The surface this binder covers is mostly helical, with nonpolar side chains lying among charged ones and short loops along its edges. It belongs to a DUF2538 domain-containing protein from Staphylococcaceae, and the sequence here may be just one domain of that protein.

Target sequence: MRKSYDKVTNIHEMMDNLEELIKNSNQPKIENEYFYLNHEHKELYLSLRSYFSESENNPSVDAACYITAIPEIYEVVNIFDHIFPLDWINHNGKLSDEFKKLRPHMQYIALAAAEASNIKFNTRPALSLGMDYWNIEQLKVFWQYTIIRRKNAM

The binder is a 68-residue minibinder that lays two helices, joined by a loop, across this surface.

Starting design: HKTPLELEREAVIDEGLDWLAAMKAEVKAAEANGDDSPETTRRFSTRVFLQSMKYVAEASEIKAEIDA

Structure prediction before any mutation:
């Protein structure tokens, strides 16, 4: 996938990839004990985990799938044009149009996750802003992200 | 001879592939009619992704039963 150009959804490449996924029927085991905002978040996460197969062995990709699977985020993102599931936040070194469509608390979740993945922008500290905006469920989402991101720590 | 579970799994895969082929045709038809805006493409992508992954999930569950 080329970097730093106007994003265009490559639906034909996506459908070819999906054809292979159906043939192989390879989906990771369900992580029932994780916190999910709702059933849709869980189903999207498992689907993205299957699509981004590196996530099985790479906690950074896994955790990025978890964030981008948040339904409010998934709805506005063209994830299939990206190698890393949080790359949609960046467009030519700037915050993307997709990112700008998000409500503030979702922006702060995405930015905090991006910073943890060494994707930085000239913005106010997302974690500090999130502490002012996140309700309990949003705090649980970010906490779950950090657990997934560090699941192989030791 | 394939077991009943193996036949069930193959049927799910075949149904999914047939469905995806129909979606490929629908996308090509929309493109031929000039209905290829970014919003239209994103709606197709979301619809195609979500349904395809339901087939993947169902077939994967049956495979887990076969392997158990």
């Amino acid at each position: 996938m080329r970097k730093s150009y106007d994003k265009v959804t490559n639906i034909h490449e996506m459908m070819d990839n999906l054809e292979e996924l159906i043939k192989n029927s390879n989906q990771p085991k369900i992580e029932n004990e994780y916190f999910y905002l709702n059933h849709e978040h869980k189903e999207l996460y498992l689907s993205l985990r299957s699509y981004f197969s590196e996530s099985e062995n790479n906690p950074s990709v896994d955790a990025a799938c978890y964030i981008t699977a948040i339904p409010e985020i998934y709805e506005v993102v063209n994830i299939f044009d990206h190698i890393f599931p949080l790359d949609w936040i960046n467009h030519n070194g700037k915050l993307s149009d997709e990112f700008k469509k998000l409500r503030p608390h979702m922006q702060y979740i995405a930015l905090a996750a991006a910073e943890a993945s060494n994707i930085k922008f000239n913005t106010r500290p997302a974690l500090s802003l999130g502490m002012d905006y996140w309700n309990i469920e949003q705090l649980k989402v970010f906490w779950q992200y950090t657990i997934i991101r560090r699941k192989n720590a030791m | 001879h394939k077991t009943p579970l193996e036949l069930e799994r193959e049927a799910v895969i075949d149904e999914g592939l047939d469905w995806l082929a129909a979606m490929k045709a629908e996308v090509k038809a929309a493109e031929a009619n000039g209905d290829d805006s970014p919003e239209t493409t994103r709606r197709f992508s979301t619809r195609v992704f979500l349904q395809s992954m339901k087939y993947v999930a169902e077939a994967s569950e049956i495979k887990a039963e076969i392997d158990a």

All structures and binding outcomes here are computed estimates, and none has been measured. Every mutation is in the binder, and each mutant is made from and compared with the reference, the best design so far.

What happens with T to V at position 41, in the binder's second helix?

Result: The mutant ranks about level with the starting design, which remains the reference. Valine has nearly the shape of threonine, with a methyl in place of the hydroxyl. T41 rests against the target's I11, whereas V41 rests against its K7, so one packing partner is simply traded for another.

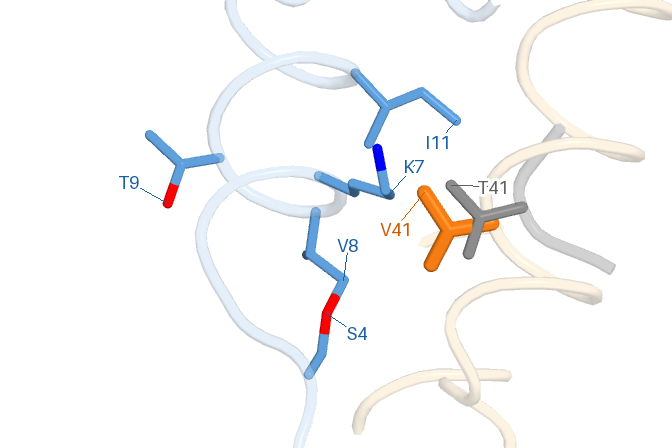
T to V at position 41 near the target's K7, V8 and I11, with the old side chain gray, the new one orange and target residues blue. In every panel, a dashed line is a polar contact in that particular model; the text counts only contacts that most of the models share.

How about T to N at position 46, further along that helix?

Result: This mutation is expected to enhance affinity greatly, and it enters the reference. T46 only grazes the target's Y74. N46 packs against it, hydrogen bonds to it through the binder's main chain, and also bonds to the target's backbone at Y74 and V77. An asparagine amide can both donate and accept hydrogen bonds, which probably suits this exposed stretch of backbone. The binder's R42 also reaches the target's V77, while its S45 and V48 lose their packing on the target's M14.

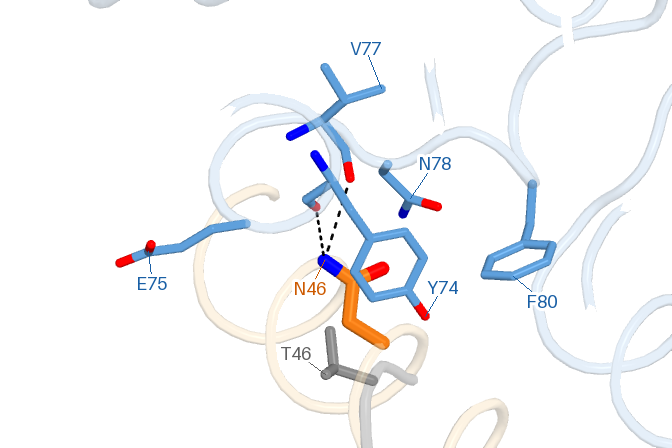
T to N at position 46, with the target's Y74, E75, V77 and N78.

What does G to Y at position 16 do in the first helix?

Result: It ranks lower and is dropped. Glycine hardly meets the target's I22, and the tyrosine ring does pack there. However, the binder's L17 loses its own contact with that residue, and its I13 leaves the target's S25. The ring may be displacing its neighbours more than adding to them.

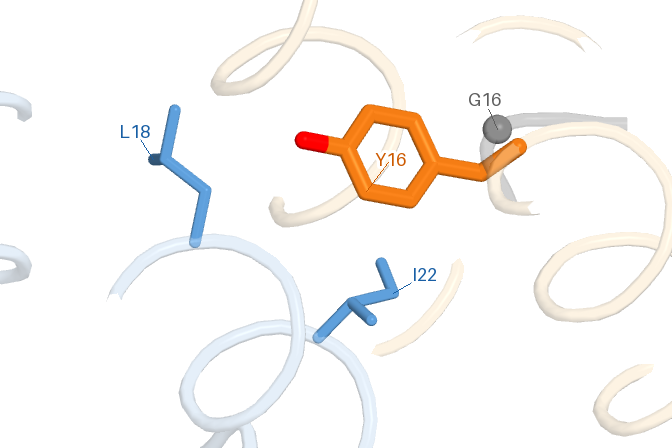
G to Y at position 16, beside the target's L18 and I22.

Suppose we combine L to Y at position 20 with V to I at position 56?

Result: The pair ranks far lower and is discarded. In the reference, the binder's L20 lies against the target's M15, L18, E19 and I22, and its V56 against L21, I22 and Q27. The mutant cannot be placed reliably on the target, so its contacts are unknown. Both mutations add bulk around the target's I22, making crowding plausible, but neither can be blamed individually.

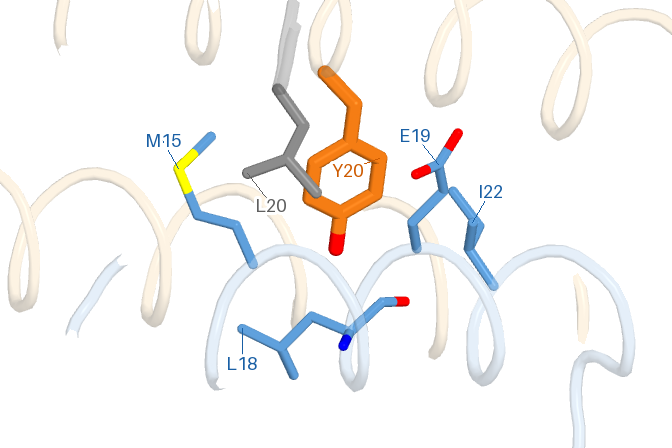
L to Y at position 20, among the target's M15, L18, E19 and I22.

What follows from K to I at position 24, in the first helix?

Result: Affinity is expected to fall sharply, so lysine stays. The binder's K24 lays its chain on the target's M15 and forms salt bridges with D16 and E19. Isoleucine keeps the packing but has no charge to offer those acids, a likely cause of the drop. Further away, the binder's N46 loses its backbone bonds with the target's Y74, though another hydrogen bond to that residue appears.

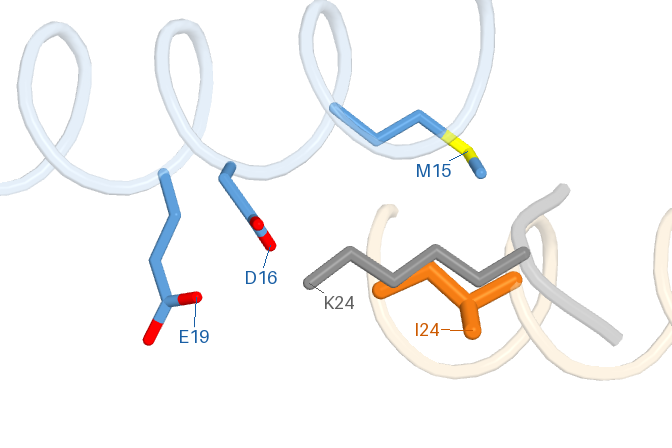
K to I at position 24, facing the target's M15, D16 and E19.

How does T to V at position 41 fare with N46 now in place?

Result: This time it ranks lower, and the reference is unchanged. Threonine packs on the target's I11, while valine only brushes it, although the binder's V48 gains contact with the target's M15. These small shifts do not clearly explain the drop, but they show that one mutation can fare differently in different backgrounds.

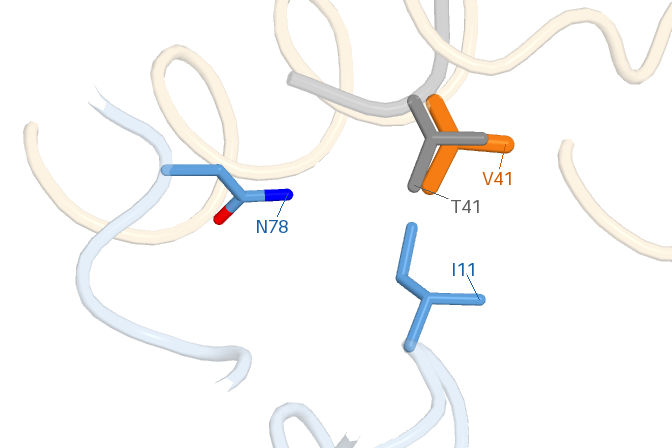
T to V at position 41, with the target's I11 and N78.

And K to R at position 24?

Result: Arginine is expected to reduce affinity and is not kept. It preserves lysine's salt bridges with the target's D16 and E19 and the packing on M15, and adds a hydrogen bond to the M15 backbone. Yet, as with isoleucine, the binder's N46 loses its backbone bonds with the target's Y74, and its R42 leaves the target's V77. Charge seems to be only part of the requirement, and lysine's shape may help seat the whole binder.

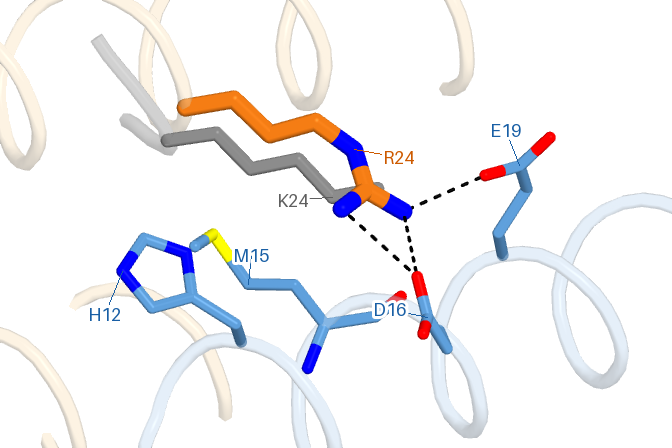
K to R at position 24, near the target's H12, M15, D16 and E19.

What comes of F to M at position 44, in the second helix?

Result: Predicted affinity is essentially unchanged, and the reference keeps phenylalanine. The ring touches the target's I11 and M15, whereas methionine reaches only I11. Meanwhile the binder's V48 picks up the target's M14 and M15, perhaps making up the difference.

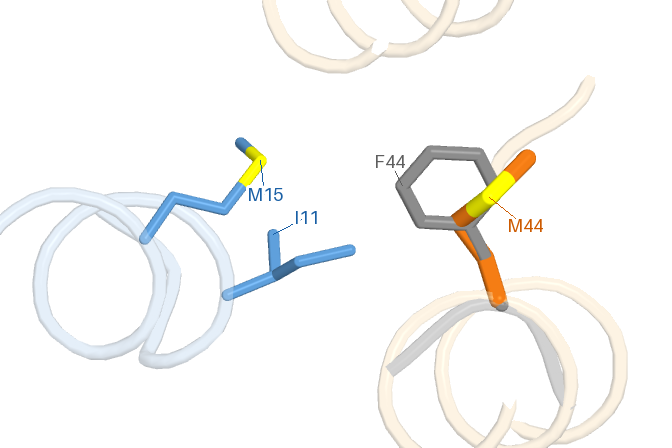
F to M at position 44, against the target's I11 and M15.

What if D to V at position 36, in the loop, comes with A to K at position 57, in the second helix?

Result: The mutant ranks higher, and both mutations are carried forward. Neither residue at position 36 holds a consistent contact with the target in this comparison. The binder's A57 scarcely reaches the target's Q27, whereas K57 packs on it and forms a salt bridge with the target's E43. That charge pair is an attractive explanation, but neither mutation is tested alone, so the credit belongs to both together.

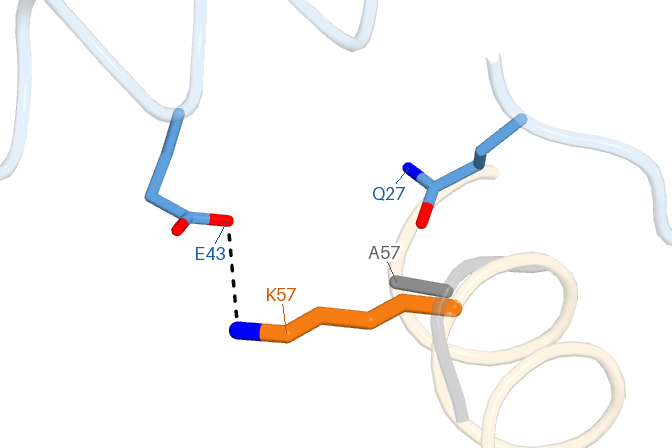
A to K at position 57, with the target's Q27 and E43.

Where does F to M at position 49, midway along the second helix, leave us?

Result: A large loss of affinity is expected, and the mutant is set aside. The binder's F49 sits in a pocket formed by the target's L18, S47, L48, Y51, Y74 and F80. Methionine loses L18 and Y74. A slim, flexible chain probably cannot fill this aromatic-lined space as a flat ring does.

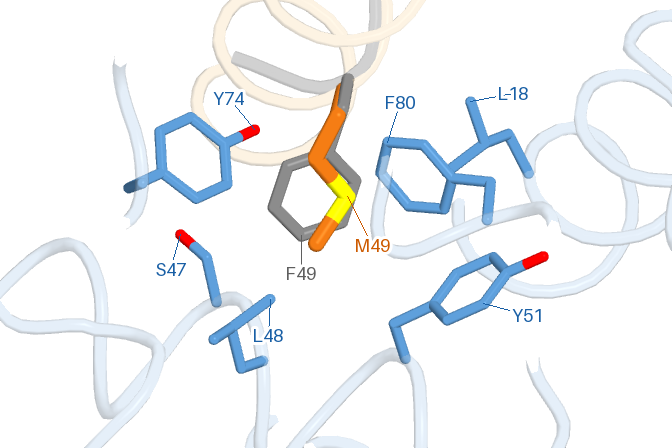
F to M at position 49, among the target's L18, S47, L48, Y51, Y74 and F80.

What about M to R at position 23, in the first helix?

Result: This mutant ranks higher and becomes the reference. Both side chains make only glancing contact with the target's M15, so direct contacts do not explain the gain. Elsewhere, the binder's R9 and I13 engage the target's S25 and its L50 packs on the target's L44, while its V56 and K57 give up some packing. The effect may be indirect.

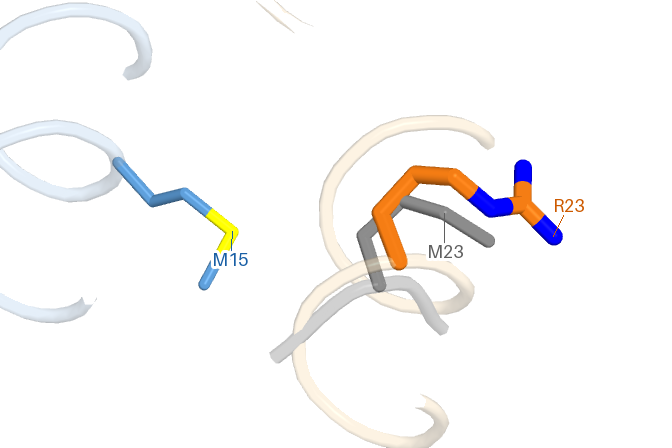
M to R at position 23, near the target's M15.

How does the binder respond to E to M at position 31 together with F to L at position 49?

Result: It ranks much lower, and neither mutation is retained. The binder's E31 hydrogen bonds to the target's H12, which methionine merely skims. In the pocket, leucine keeps the target's Y51, Y74 and F80 but loses L18, S47 and L48. Poorer filling would fit the earlier methionine result at position 49, though the two mutations' effects cannot be separated.

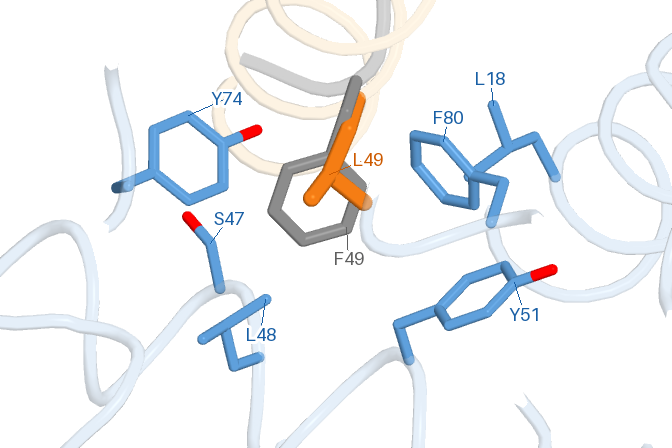
F to L at position 49, with the target's L18, S47, L48, Y51, Y74 and F80.

What is the effect of I to T at position 13, in the first helix?

Result: The ranking hardly moves, and isoleucine stays. The smaller, more polar threonine still packs on the target's I22 but no longer on S25. The binder's R9 rearranges its hydrogen bonds, and its K63 finds the target's backbone at N24. This edge of the interface appears able to adapt.

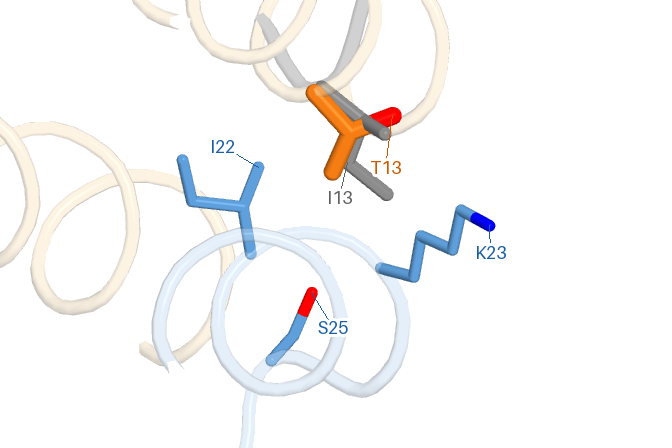
I to T at position 13, beside the target's I22, K23 and S25.

Suppose S to D at position 45 is paired with F to W at position 49?

Result: Affinity is expected to drop steeply, and the reference stands. The binder's S45 lies at the fringe of the target's I11, M14, N78 and F80, next to the pocket holding its F49. No dependable bound arrangement emerges for the mutant. Aspartate could put a charge in largely nonpolar surroundings, tryptophan could overfill the pocket, or both could contribute.

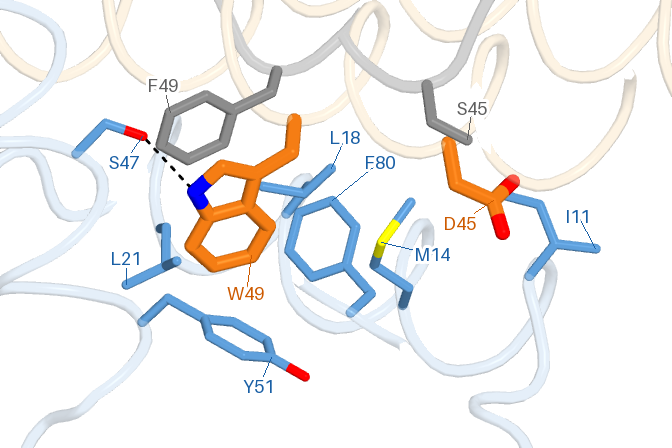
F to W at position 49 and S to D at position 45, with the target's I11, M14, L18, Y51 and F80.

What does S to E at position 37, in the loop, bring?

Result: The mutant ranks lower and is left behind. Neither serine nor glutamate has a lasting contact with the target, so the interface offers no explanation. The new charge might alter the binder's own loop, but that is conjecture.

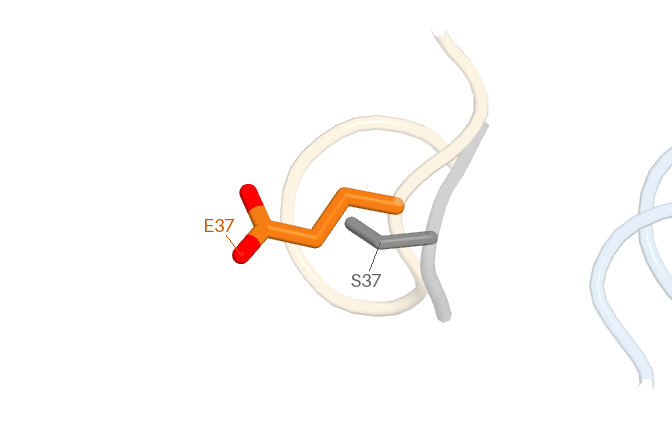
S to E at position 37, with no target residue close enough to be drawn.

How about M to L at position 53, in the second helix?

Result: Leucine is expected to reduce affinity greatly, so methionine is retained. Both pack on the target's S47, but in the mutant the binder's F49, a helical turn away, loses the target's L18. The branched leucine may disturb the seating of that ring in a way the unbranched methionine does not.

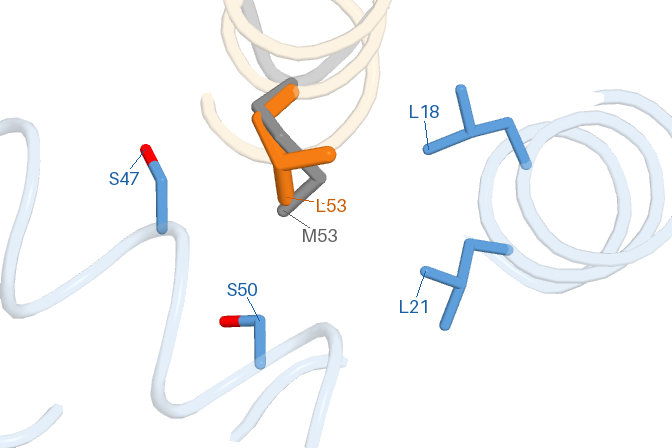
M to L at position 53, near the target's L18, L21, S47 and S50.

What happens with F to Y at position 49?

Result: Tyrosine ranks far below the reference and is not adopted. It keeps most of phenylalanine's packing and adds hydrogen bonds to the target's backbone at S47 and L48, but loses contact with the target's Y74. Burying a hydroxyl means stripping away its water and making room for it, costs that the new bonds apparently fail to repay.

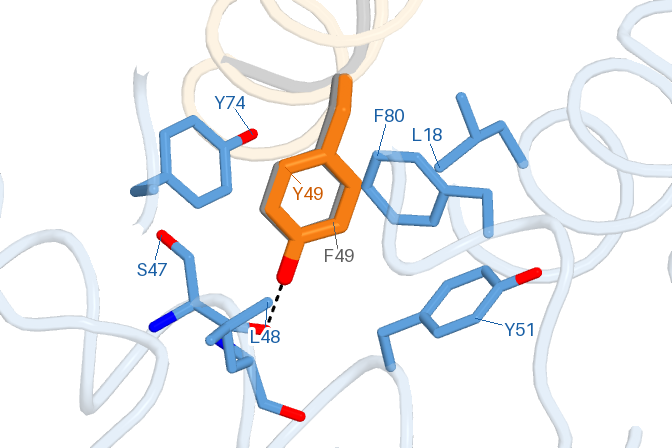
F to Y at position 49, among the target's L18, S47, L48, Y51, Y74 and F80.

And L to K at position 5, in the first helix, together with T to V at position 41?

Result: No appreciable change in affinity is expected, and the reference holds. Position 5 makes no regular contact with the target as either residue, while valine packs on the target's I11 just as threonine does. The unchanged contacts fit the unchanged ranking.

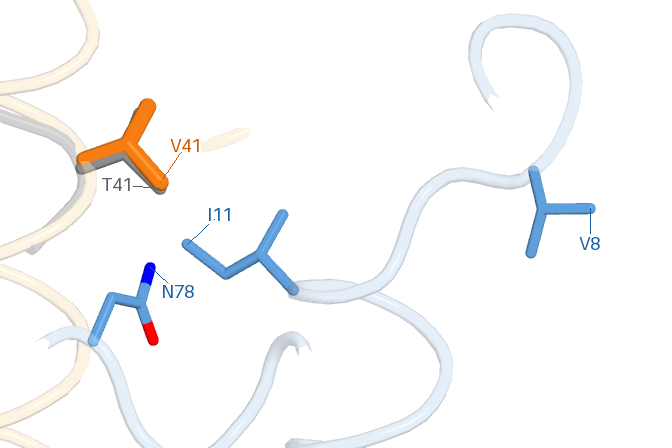
T to V at position 41, with the target's V8, I11 and N78.

The best design overall is therefore the reference carrying T to N at position 46, D to V at position 36, A to K at position 57 and M to R at position 23. It ranks far higher than the start, and its interface is predicted with confidence. In this final model, the binder's V36 also packs on the target's V8.

Final design: HKTPLELEREAVIDEGLDWLAARKAEVKAAEANGDVSPETTRRFSNRVFLQSMKYVKEASEIKAEIDA

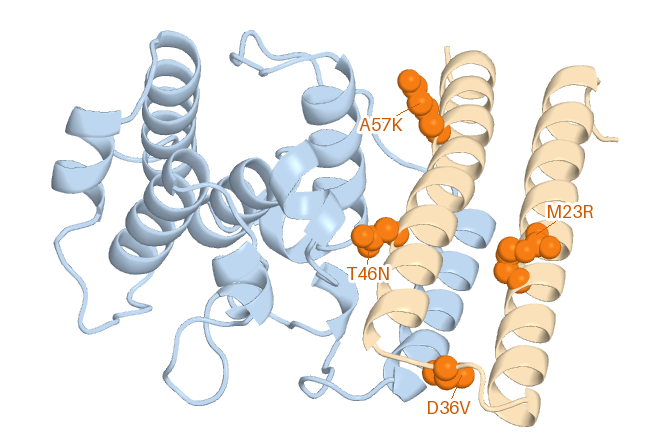
The whole final complex, with the target pale blue, the binder pale orange and the side chains that differ from the start as orange spheres.

So what does this target want from a binder? The predictions favor phenylalanine at binder position 49, in the pocket lined by the target's L18, Y51, Y74 and F80, with methionine beside it at 53. They favor asparagine at 46, bonding to the target's backbone at Y74 and V77, and lysine at 24, facing the target's D16 and E19. The binder's L17, L20, V27 and V56 supply nonpolar packing along the target's helix from I11 to I22. Lysine at 57, opposite the target's E43, is favored in combination with valine at 36, and arginine at 23 helps for reasons that remain unclear.

Binder positions 13 and 44 tolerate the substitutions tried, while valine at 41 brings no gain. The predictions argue against resizing the side chain at 49 or giving it a hydroxyl, against leucine at 53, and against replacing lysine at 24, even with arginine. They also disfavor added bulk around the target's I22 and glutamate at binder position 37. On this surface, a new contact seems worthwhile only if the existing fit survives it.